# Mutating a nanobody against YciN

The target is the gammaproteobacterial protein YciN: MFMGQEDTRKEATAEEILTLANKMIKNDYEYMDGMKAESVTQNGEVLVFKGEFFLDDDGLPTPKTNAVFNMFKKVTTVLSKHYKLKE

The starting nanobody, numbered sequentially along its chain, is: QVQLVESGGGLVQPGGSLRLSCAASGFTFSDNEMTWVRQAPGKGPEWIATILSDGSAYYDDSTKGRFTISRDNAKNTLYLQMTSLKPEDTALYYCAKMKDSLSPRADKGPYYRGPGTQVTVSS

Here is the predicted structure of the unmutated complex.
């Protein structure tokens, strides 16, 4: 575990963080057409992304929805180590 | 056999709070994403939130931070904490689990769901 050291995370705007997130998403081998991070918020030390979730016609999650959630979790894990959202 | 049983609904005044529970059995709860959905009379179902196995949560914007999904993997229980309730939140609330063998490439997936718990927000 890498904790208890001074905070080395870079402050960044939402636009900067989303650009990095979408580069990671498009380059990931699990990318599916249309996956995109459209907004980001800060929840404690964790960045939380939102975007198109590909709900079905009944408004329910689909397998693609779950794929998006898992992609966003992957991006959150990486970027939260290095960036925090500028206040 | 997968079973989902919701509870905690009831009649509440606008501005009130409720905590819904969903008791799960018949599958490894801690390995599965879980979802809350609501349906008002005469309307289609409306996704509220999904929580991943590690507790990461995703929300539809319709509740604007008034609702919080959580889980207790030791108790096989899913929760929905609702605050600042409005008359438009009146609906049948149910939890759902997507069936296990689905590919992320599939367009749709069948769900296990419970019978739901009624939430009625009225003066």

Every structure and outcome here is a computed prediction rather than a measurement.

## 1. Positions 50 and 108

The starting nanobody is the first template, the design each mutant is built on and compared with. This mutant changes threonine 50 to tryptophan and lysine 108 to serine. Thr50, in CDR2, rests on target Phe69; Lys108, in CDR3, touches target Asp56.

Scoring the pair suggests much poorer binding, with no reliable pose. Tryptophan may be too bulky here, though losing the lysine could also matter.

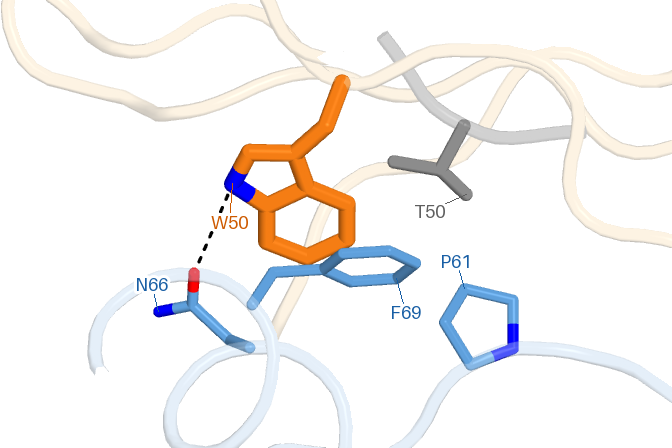
Threonine 50 (gray) to tryptophan (orange), with target Pro61, Asn66 and Phe69 (blue). Each close-up shows one of several predicted models, with close polar atoms joined by dashes; the text goes by what most predictions agree on, which may be fewer bonds.

## 2. Positions 104 and 105

Next come proline 104 to leucine and arginine 105 to aspartate. Neither original CDR3 residue touches the target consistently.

This mutant is predicted to bind far more weakly than the template. Its placement is uncertain, and the contacts do not explain the loss.

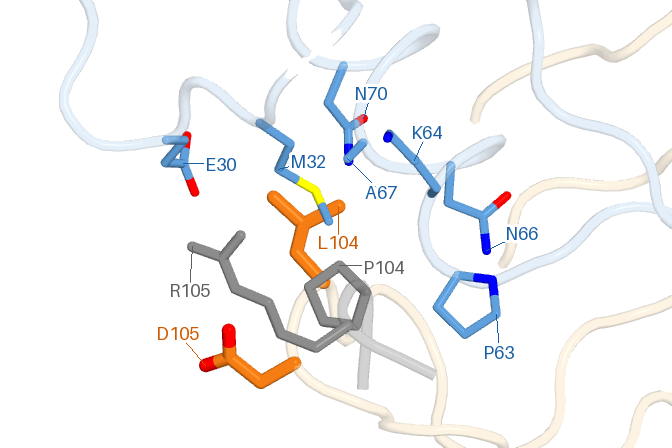
Proline 104 to leucine and arginine 105 to aspartate, with target Glu30, Met32, Pro63 and Lys64.

## 3. Positions 54 and 98

The mutations are aspartate 54 to glutamine and methionine 98 to asparagine. In CDR2, Asp54 forms a salt bridge with target Lys73. In CDR3, Met98 lies along target Pro61, Thr62 and Pro63.

Together they badly hurt modelled binding, leaving no dependable pose. Glutamine lacks the charge for a salt bridge, and short, polar asparagine probably suits proline rings poorly.

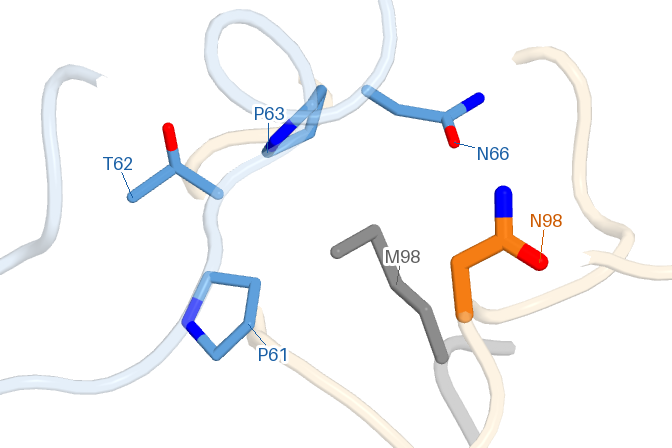
Methionine 98 to asparagine, with target Pro61, Thr62 and Pro63.

## 4. Positions 54 and 98 again

Changing aspartate 54 to glutamate and methionine 98 to tryptophan alters the same contacts, with target Lys73 and Pro61 through Pro63.

The predicted complex appears far less stable than the template's, and its geometry is unresolved. Glutamate keeps the charge and tryptophan is hydrophobic, so extra size at either site may be the problem.

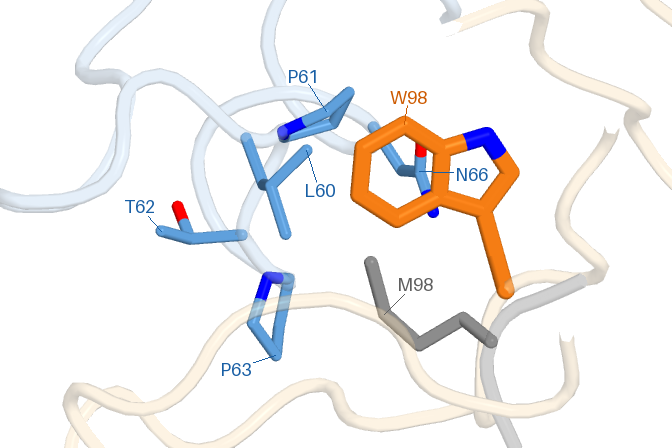
Methionine 98 to tryptophan, overlaid on the template's pose, with target Leu60 through Pro63.

## 5. Positions 50 and 105

This mutant changes threonine 50 to valine and arginine 105 to tyrosine. Thr50 touches target Phe69, while Arg105 has no steady partner.

Predicted affinity is severely compromised, and no clear pose emerges. Valine is about threonine's size, so the missing hydroxyl or the change at 105 is a likelier cause than crowding at 50.

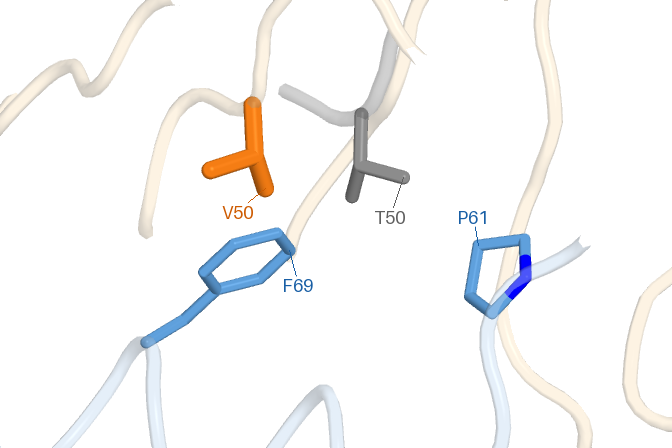
Threonine 50 to valine, with target Pro61 and Phe69.

## 6. Positions 54 and 107

Here aspartate 54 to tyrosine accompanies aspartate 107 to asparagine. Asp54 pairs with target Lys73, and Asp107, in CDR3, grazes target Thr62.

The mutations weaken predicted binding. The new contacts are uncertain, but tyrosine cannot form the salt bridge, a plausible cost.

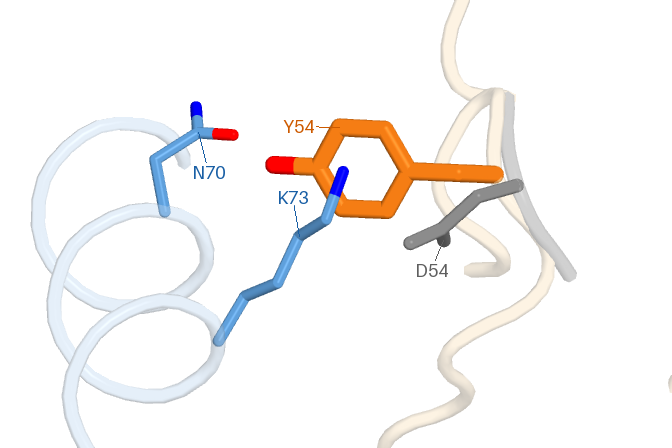
Aspartate 54 to tyrosine, overlaid on the template's pose, with target Asn70 and Lys73.

## 7. Positions 104 and 108

The mutations are proline 104 to tyrosine and lysine 108 to histidine. Pro104 has no regular contact; Lys108 meets target Asp56.

Scoring suggests poorer binding, without a trustworthy pose. Histidine, shorter and mostly neutral, may suit this acidic target loop less well than lysine.

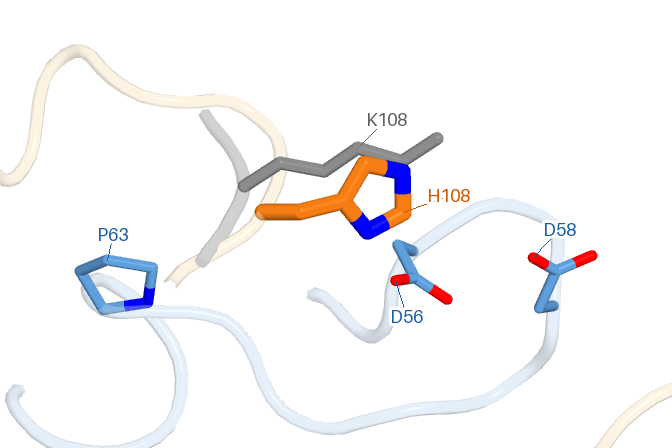
Lysine 108 to histidine, with target Asp56, Asp58 and Pro63.

## 8. Positions 98 and 111

Next are methionine 98 to glutamate and tyrosine 111 to tryptophan. Met98 covers target Pro61 through Pro63. Tyr111, in CDR3, sits against target Leu60 and Pro61 and hydrogen-bonds to the latter's backbone.

This mutant is expected to bind much more weakly and cannot be placed reliably. A charge against prolines is probably costly, and the larger ring may add to the damage.

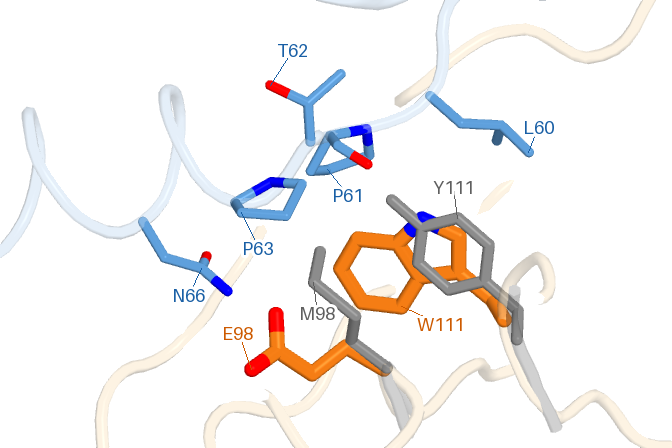
Tyrosine 111 to tryptophan and methionine 98 to glutamate, overlaid on the template's pose, with target Leu60 through Pro63.

## 9. Positions 56 and 111

Tyrosine 111 to tryptophan returns, now with serine 56 to aspartate. Tyr111 holds target Leu60 and Pro61, while Ser56, in CDR2, makes no lasting contact.

The pair hurts computed binding. Binder Asp56 gains a salt bridge to target Lys73. Trp111 still touches target Pro61 but loses Leu60 and the backbone hydrogen bond, which may outweigh that gain.

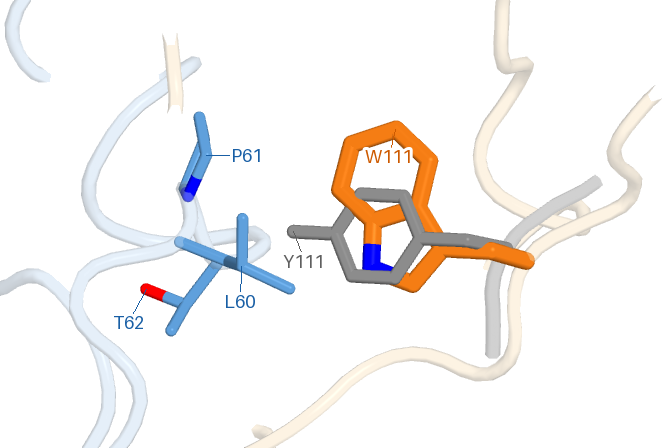
Tyrosine 111 to tryptophan, with target Leu60, Pro61 and Thr62.

## 10. Positions 52 and 104

This mutant changes leucine 52 to alanine and proline 104 to leucine. Leu52, in CDR2, leans on target Phe69; Pro104 has no steady partner.

The modelled complex appears far less stable, with no settled pose. Alanine is probably too short to cover Phe69, though Leu104 may share the blame.

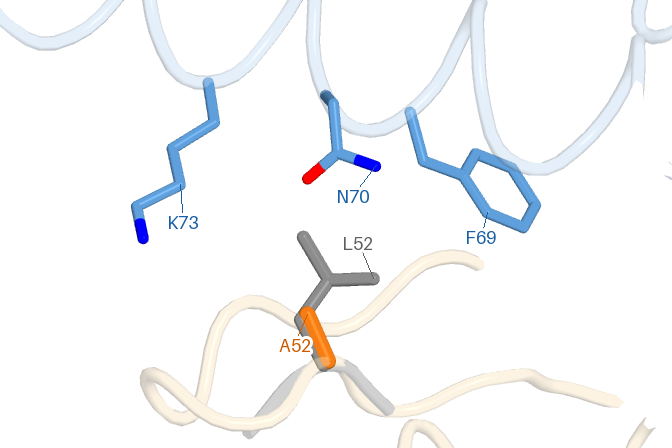
Leucine 52 to alanine, overlaid on the template's pose, with target Phe69, Asn70 and Lys73.

## 11. Positions 56 and 102

The mutations are serine 56 to phenylalanine and leucine 102 to serine. Ser56 has no regular contact, and Leu102, in CDR3, rests on target Pro63.

Predicted affinity improves, and this mutant becomes the template. Phe56 lies against target Lys73 and Thr76, while Ser102 only brushes Pro63. Binder Pro45 and Trp47 gain contact with target Leu60, and binder Thr35 loses target Pro61. The new ring plausibly helps by covering more of the helix, including the lysine's hydrocarbon stem, but neither mutation is tested alone.

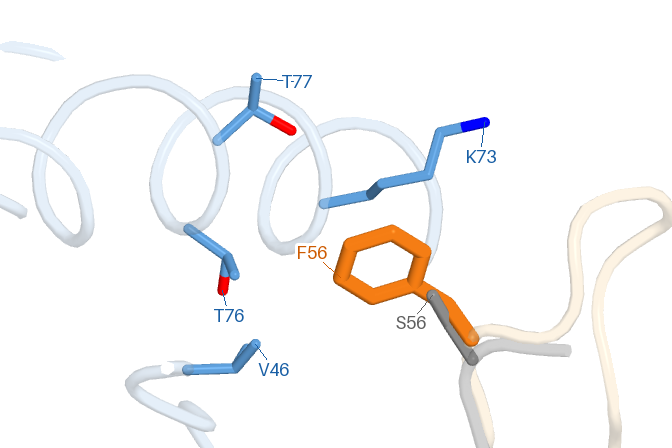
Serine 56 to phenylalanine, with target Val46, Lys73, Thr76 and Thr77.

## 12. Positions 54 and 104

Now aspartate 54 to tyrosine joins proline 104 to leucine. Asp54 pairs with target Lys73, and Pro104 skims target Met32, Pro63 and Lys64.

The mutations greatly weaken predicted binding. Tyr54 touches target Lys73 and hydrogen-bonds to Asn70, but the salt bridge is gone, as is binder Leu52's contact with Lys73. Leu104 finds no steady partner. A neutral hydrogen bond may be a poor substitute for the charge pair.

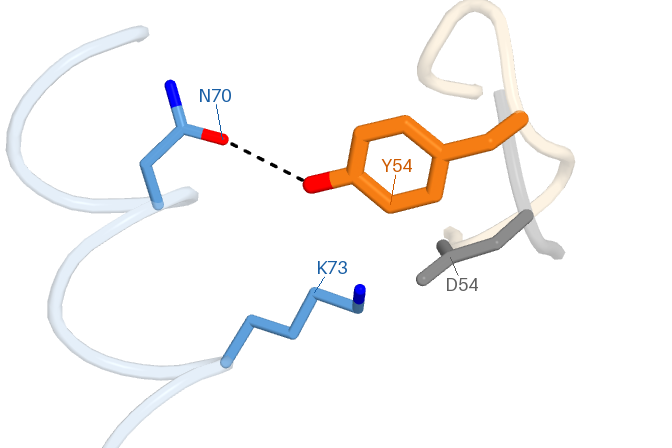
Aspartate 54 to tyrosine, with target Asn70 and Lys73.

## 13. Positions 33 and 104

This mutant changes glutamate 33 to glutamine and proline 104 to arginine. Glu33, in CDR1, lightly touches target Asn66 and Asn70, as Pro104 does target Met32, Pro63 and Lys64.

Scoring suggests better binding, so both mutations enter the template. Gln33 packs against target Asn66 and hydrogen-bonds to it. Arg104 has no consistent contact, and binder Trp47 loses target Leu60. An amide both donates and accepts hydrogen bonds, which may suit these asparagines, although Arg104 could also contribute.

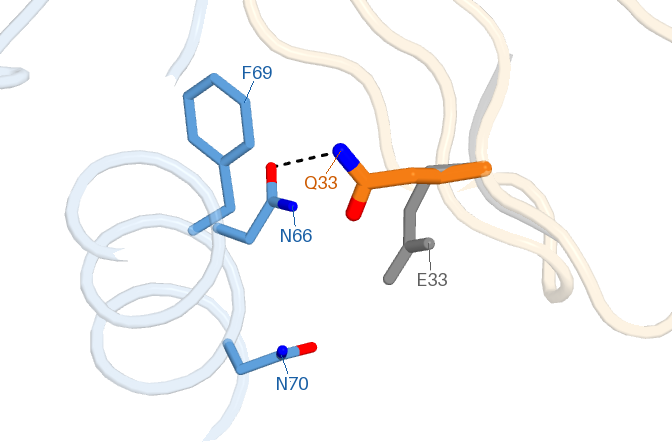
Glutamate 33 to glutamine, with target Asn66, Phe69 and Asn70.

## 14. Positions 58 and 108

The mutations are tyrosine 58 to methionine and lysine 108 to histidine. Tyr58, in CDR2, contacts target Phe69 and Phe72 and hydrogen-bonds to the backbone of Phe69 and Lys73. Lys108 now forms a salt bridge with target Asp57.

This mutant is predicted to bind more weakly than the template. The pose shifts: Met58 touches target Phe53, Phe69 and Phe72, binder Phe56 gains target Phe72, and binder Trp47 loses target Pro61. His108 has no steady contact. The missing salt bridge and hydrogen bonds are both possible causes.

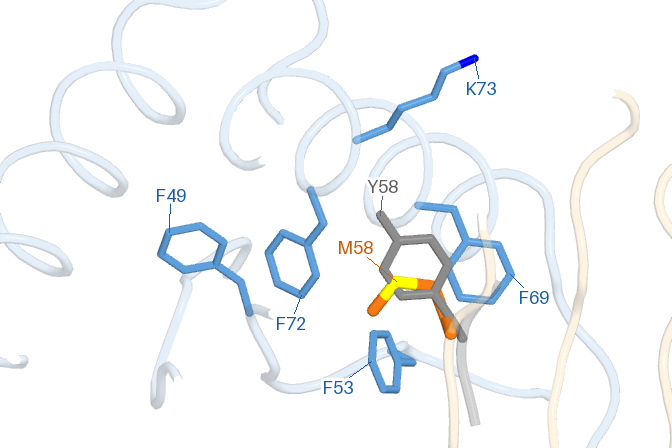
Tyrosine 58 to methionine, with target Phe53, Phe69, Phe72 and Lys73.

## 15. Positions 58 and 59

Next come tyrosine 58 to leucine and tyrosine 59 to glutamine. Tyr58 engages target Phe69, Phe72 and Lys73, while its neighbor grazes target Lys50 and Phe53.

Computed binding is about the same, so the template stays. Leu58 meets the same three phenylalanines as methionine did, with the same changes at binder Phe56 and Trp47. Gln59 makes a backbone hydrogen bond to target Lys50, binder Asp61 packs against that lysine, and Trp47 reaches target Gly59. These gains may offset the lost hydrogen bonds of Tyr58.

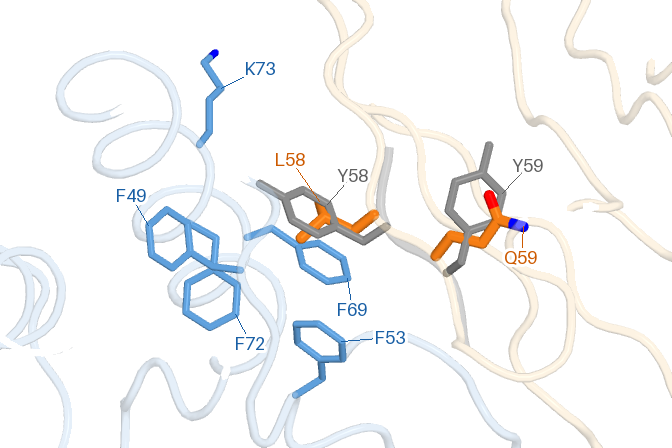
Tyrosine 58 to leucine and tyrosine 59 to glutamine, with target Phe53, Phe69 and Phe72.

## 16. Positions 107 and 110

This mutant changes aspartate 107 to lysine and proline 110 to lysine, both in CDR3. Asp107 brushes target Asp56 and Thr62; Pro110 has no regular contact.

The predicted complex appears more stable, making this the new template. Lys107 keeps the same faint contacts, and Lys110 gains none. Binder Ala106 gains target Pro63, binder Tyr111 loses target Leu60, and binder Lys64 approaches the like-charged target Lys50. These contacts do not clearly explain the gain; added positive charge may complement the target's acidic loop.

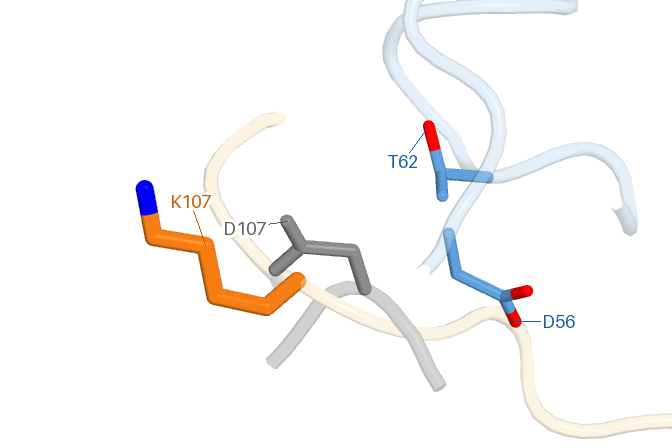
Aspartate 107 to lysine, with target Asp56 and Thr62.

## 17. Positions 52 and 104 again

The mutations are leucine 52 to serine and arginine 104 to glutamate. Leu52 touches target Phe69 and Lys73. Arg104 now rests on target Met32 and hydrogen-bonds to the backbone of target Glu30.

Predicted affinity falls sharply, and the template stays. Neither new residue holds a contact. Binder Gln33 retains only a rearranged hydrogen bond to target Asn66, although binder Thr35 and Tyr111 regain target Pro61 and Leu60, respectively. Serine probably leaves Phe69 less covered, and glutamate may repel Glu30.

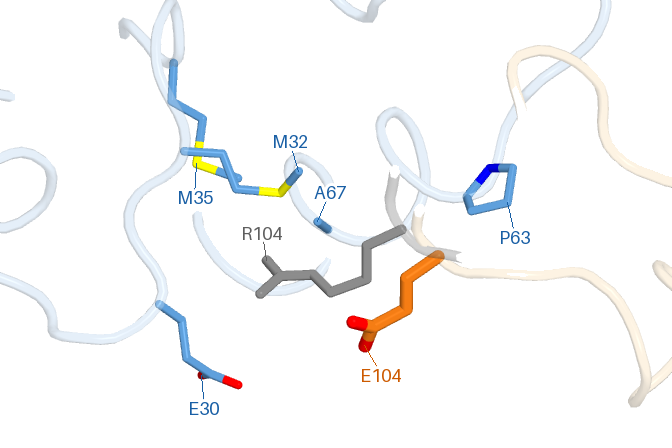
Arginine 104 to glutamate, with target Glu30, Met32 and Met35.

## The resulting design

Mutant 16 is the overall best, predicted to bind far better than the start, with a confidently modelled interface. It carries glutamate 33 to glutamine, serine 56 to phenylalanine, leucine 102 to serine, proline 104 to arginine, aspartate 107 to lysine and proline 110 to lysine.

Its sequence is: QVQLVESGGGLVQPGGSLRLSCAASGFTFSDNQMTWVRQAPGKGPEWIATILSDGFAYYDDSTKGRFTISRDNAKNTLYLQMTSLKPEDTALYYCAKMKDSSSRRAKKGKYYRGPGTQVTVSS

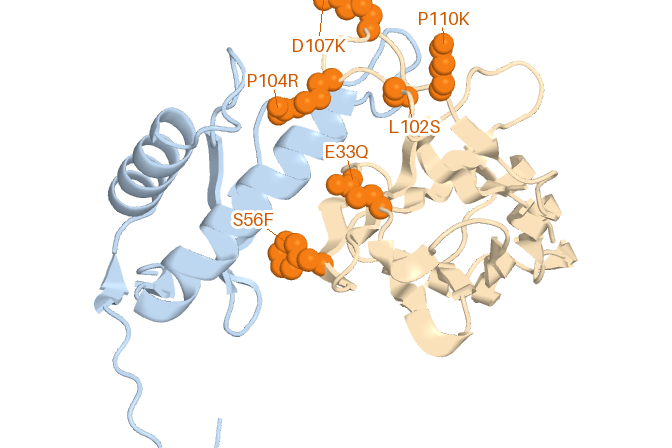
The final complex, with the target pale blue, the binder pale orange and the mutated side chains as orange spheres.

## What YciN wants from a binder

The predictions favor hydrophobic cover for target Phe69, supplied by binder Trp47, Thr50, Leu52 and Tyr58, with Phe56 extending along the helix. Leucine is tolerated at 58 alongside Gln59. Binder Val37, Pro45, Trp47 and Met98 cover target Leu60 through Pro63, where Tyr111 adds a hydrogen bond to the backbone.

Around this core, they favor aspartate at binder position 54 for target Lys73, an amide at 33 for target Asn66 and Asn70, and a positive CDR3, with Arg104 near target Glu30 and Lys108 pairing with target Asp56 and Asp58.

They disfavor mutants that shrink Leu52, put leucine, tyrosine or glutamate at 104, or replace Thr50, Asp54, Met98, Lys108 or Tyr111, even with similar residues. Because every mutant carries two mutations, each single-position preference remains an inference.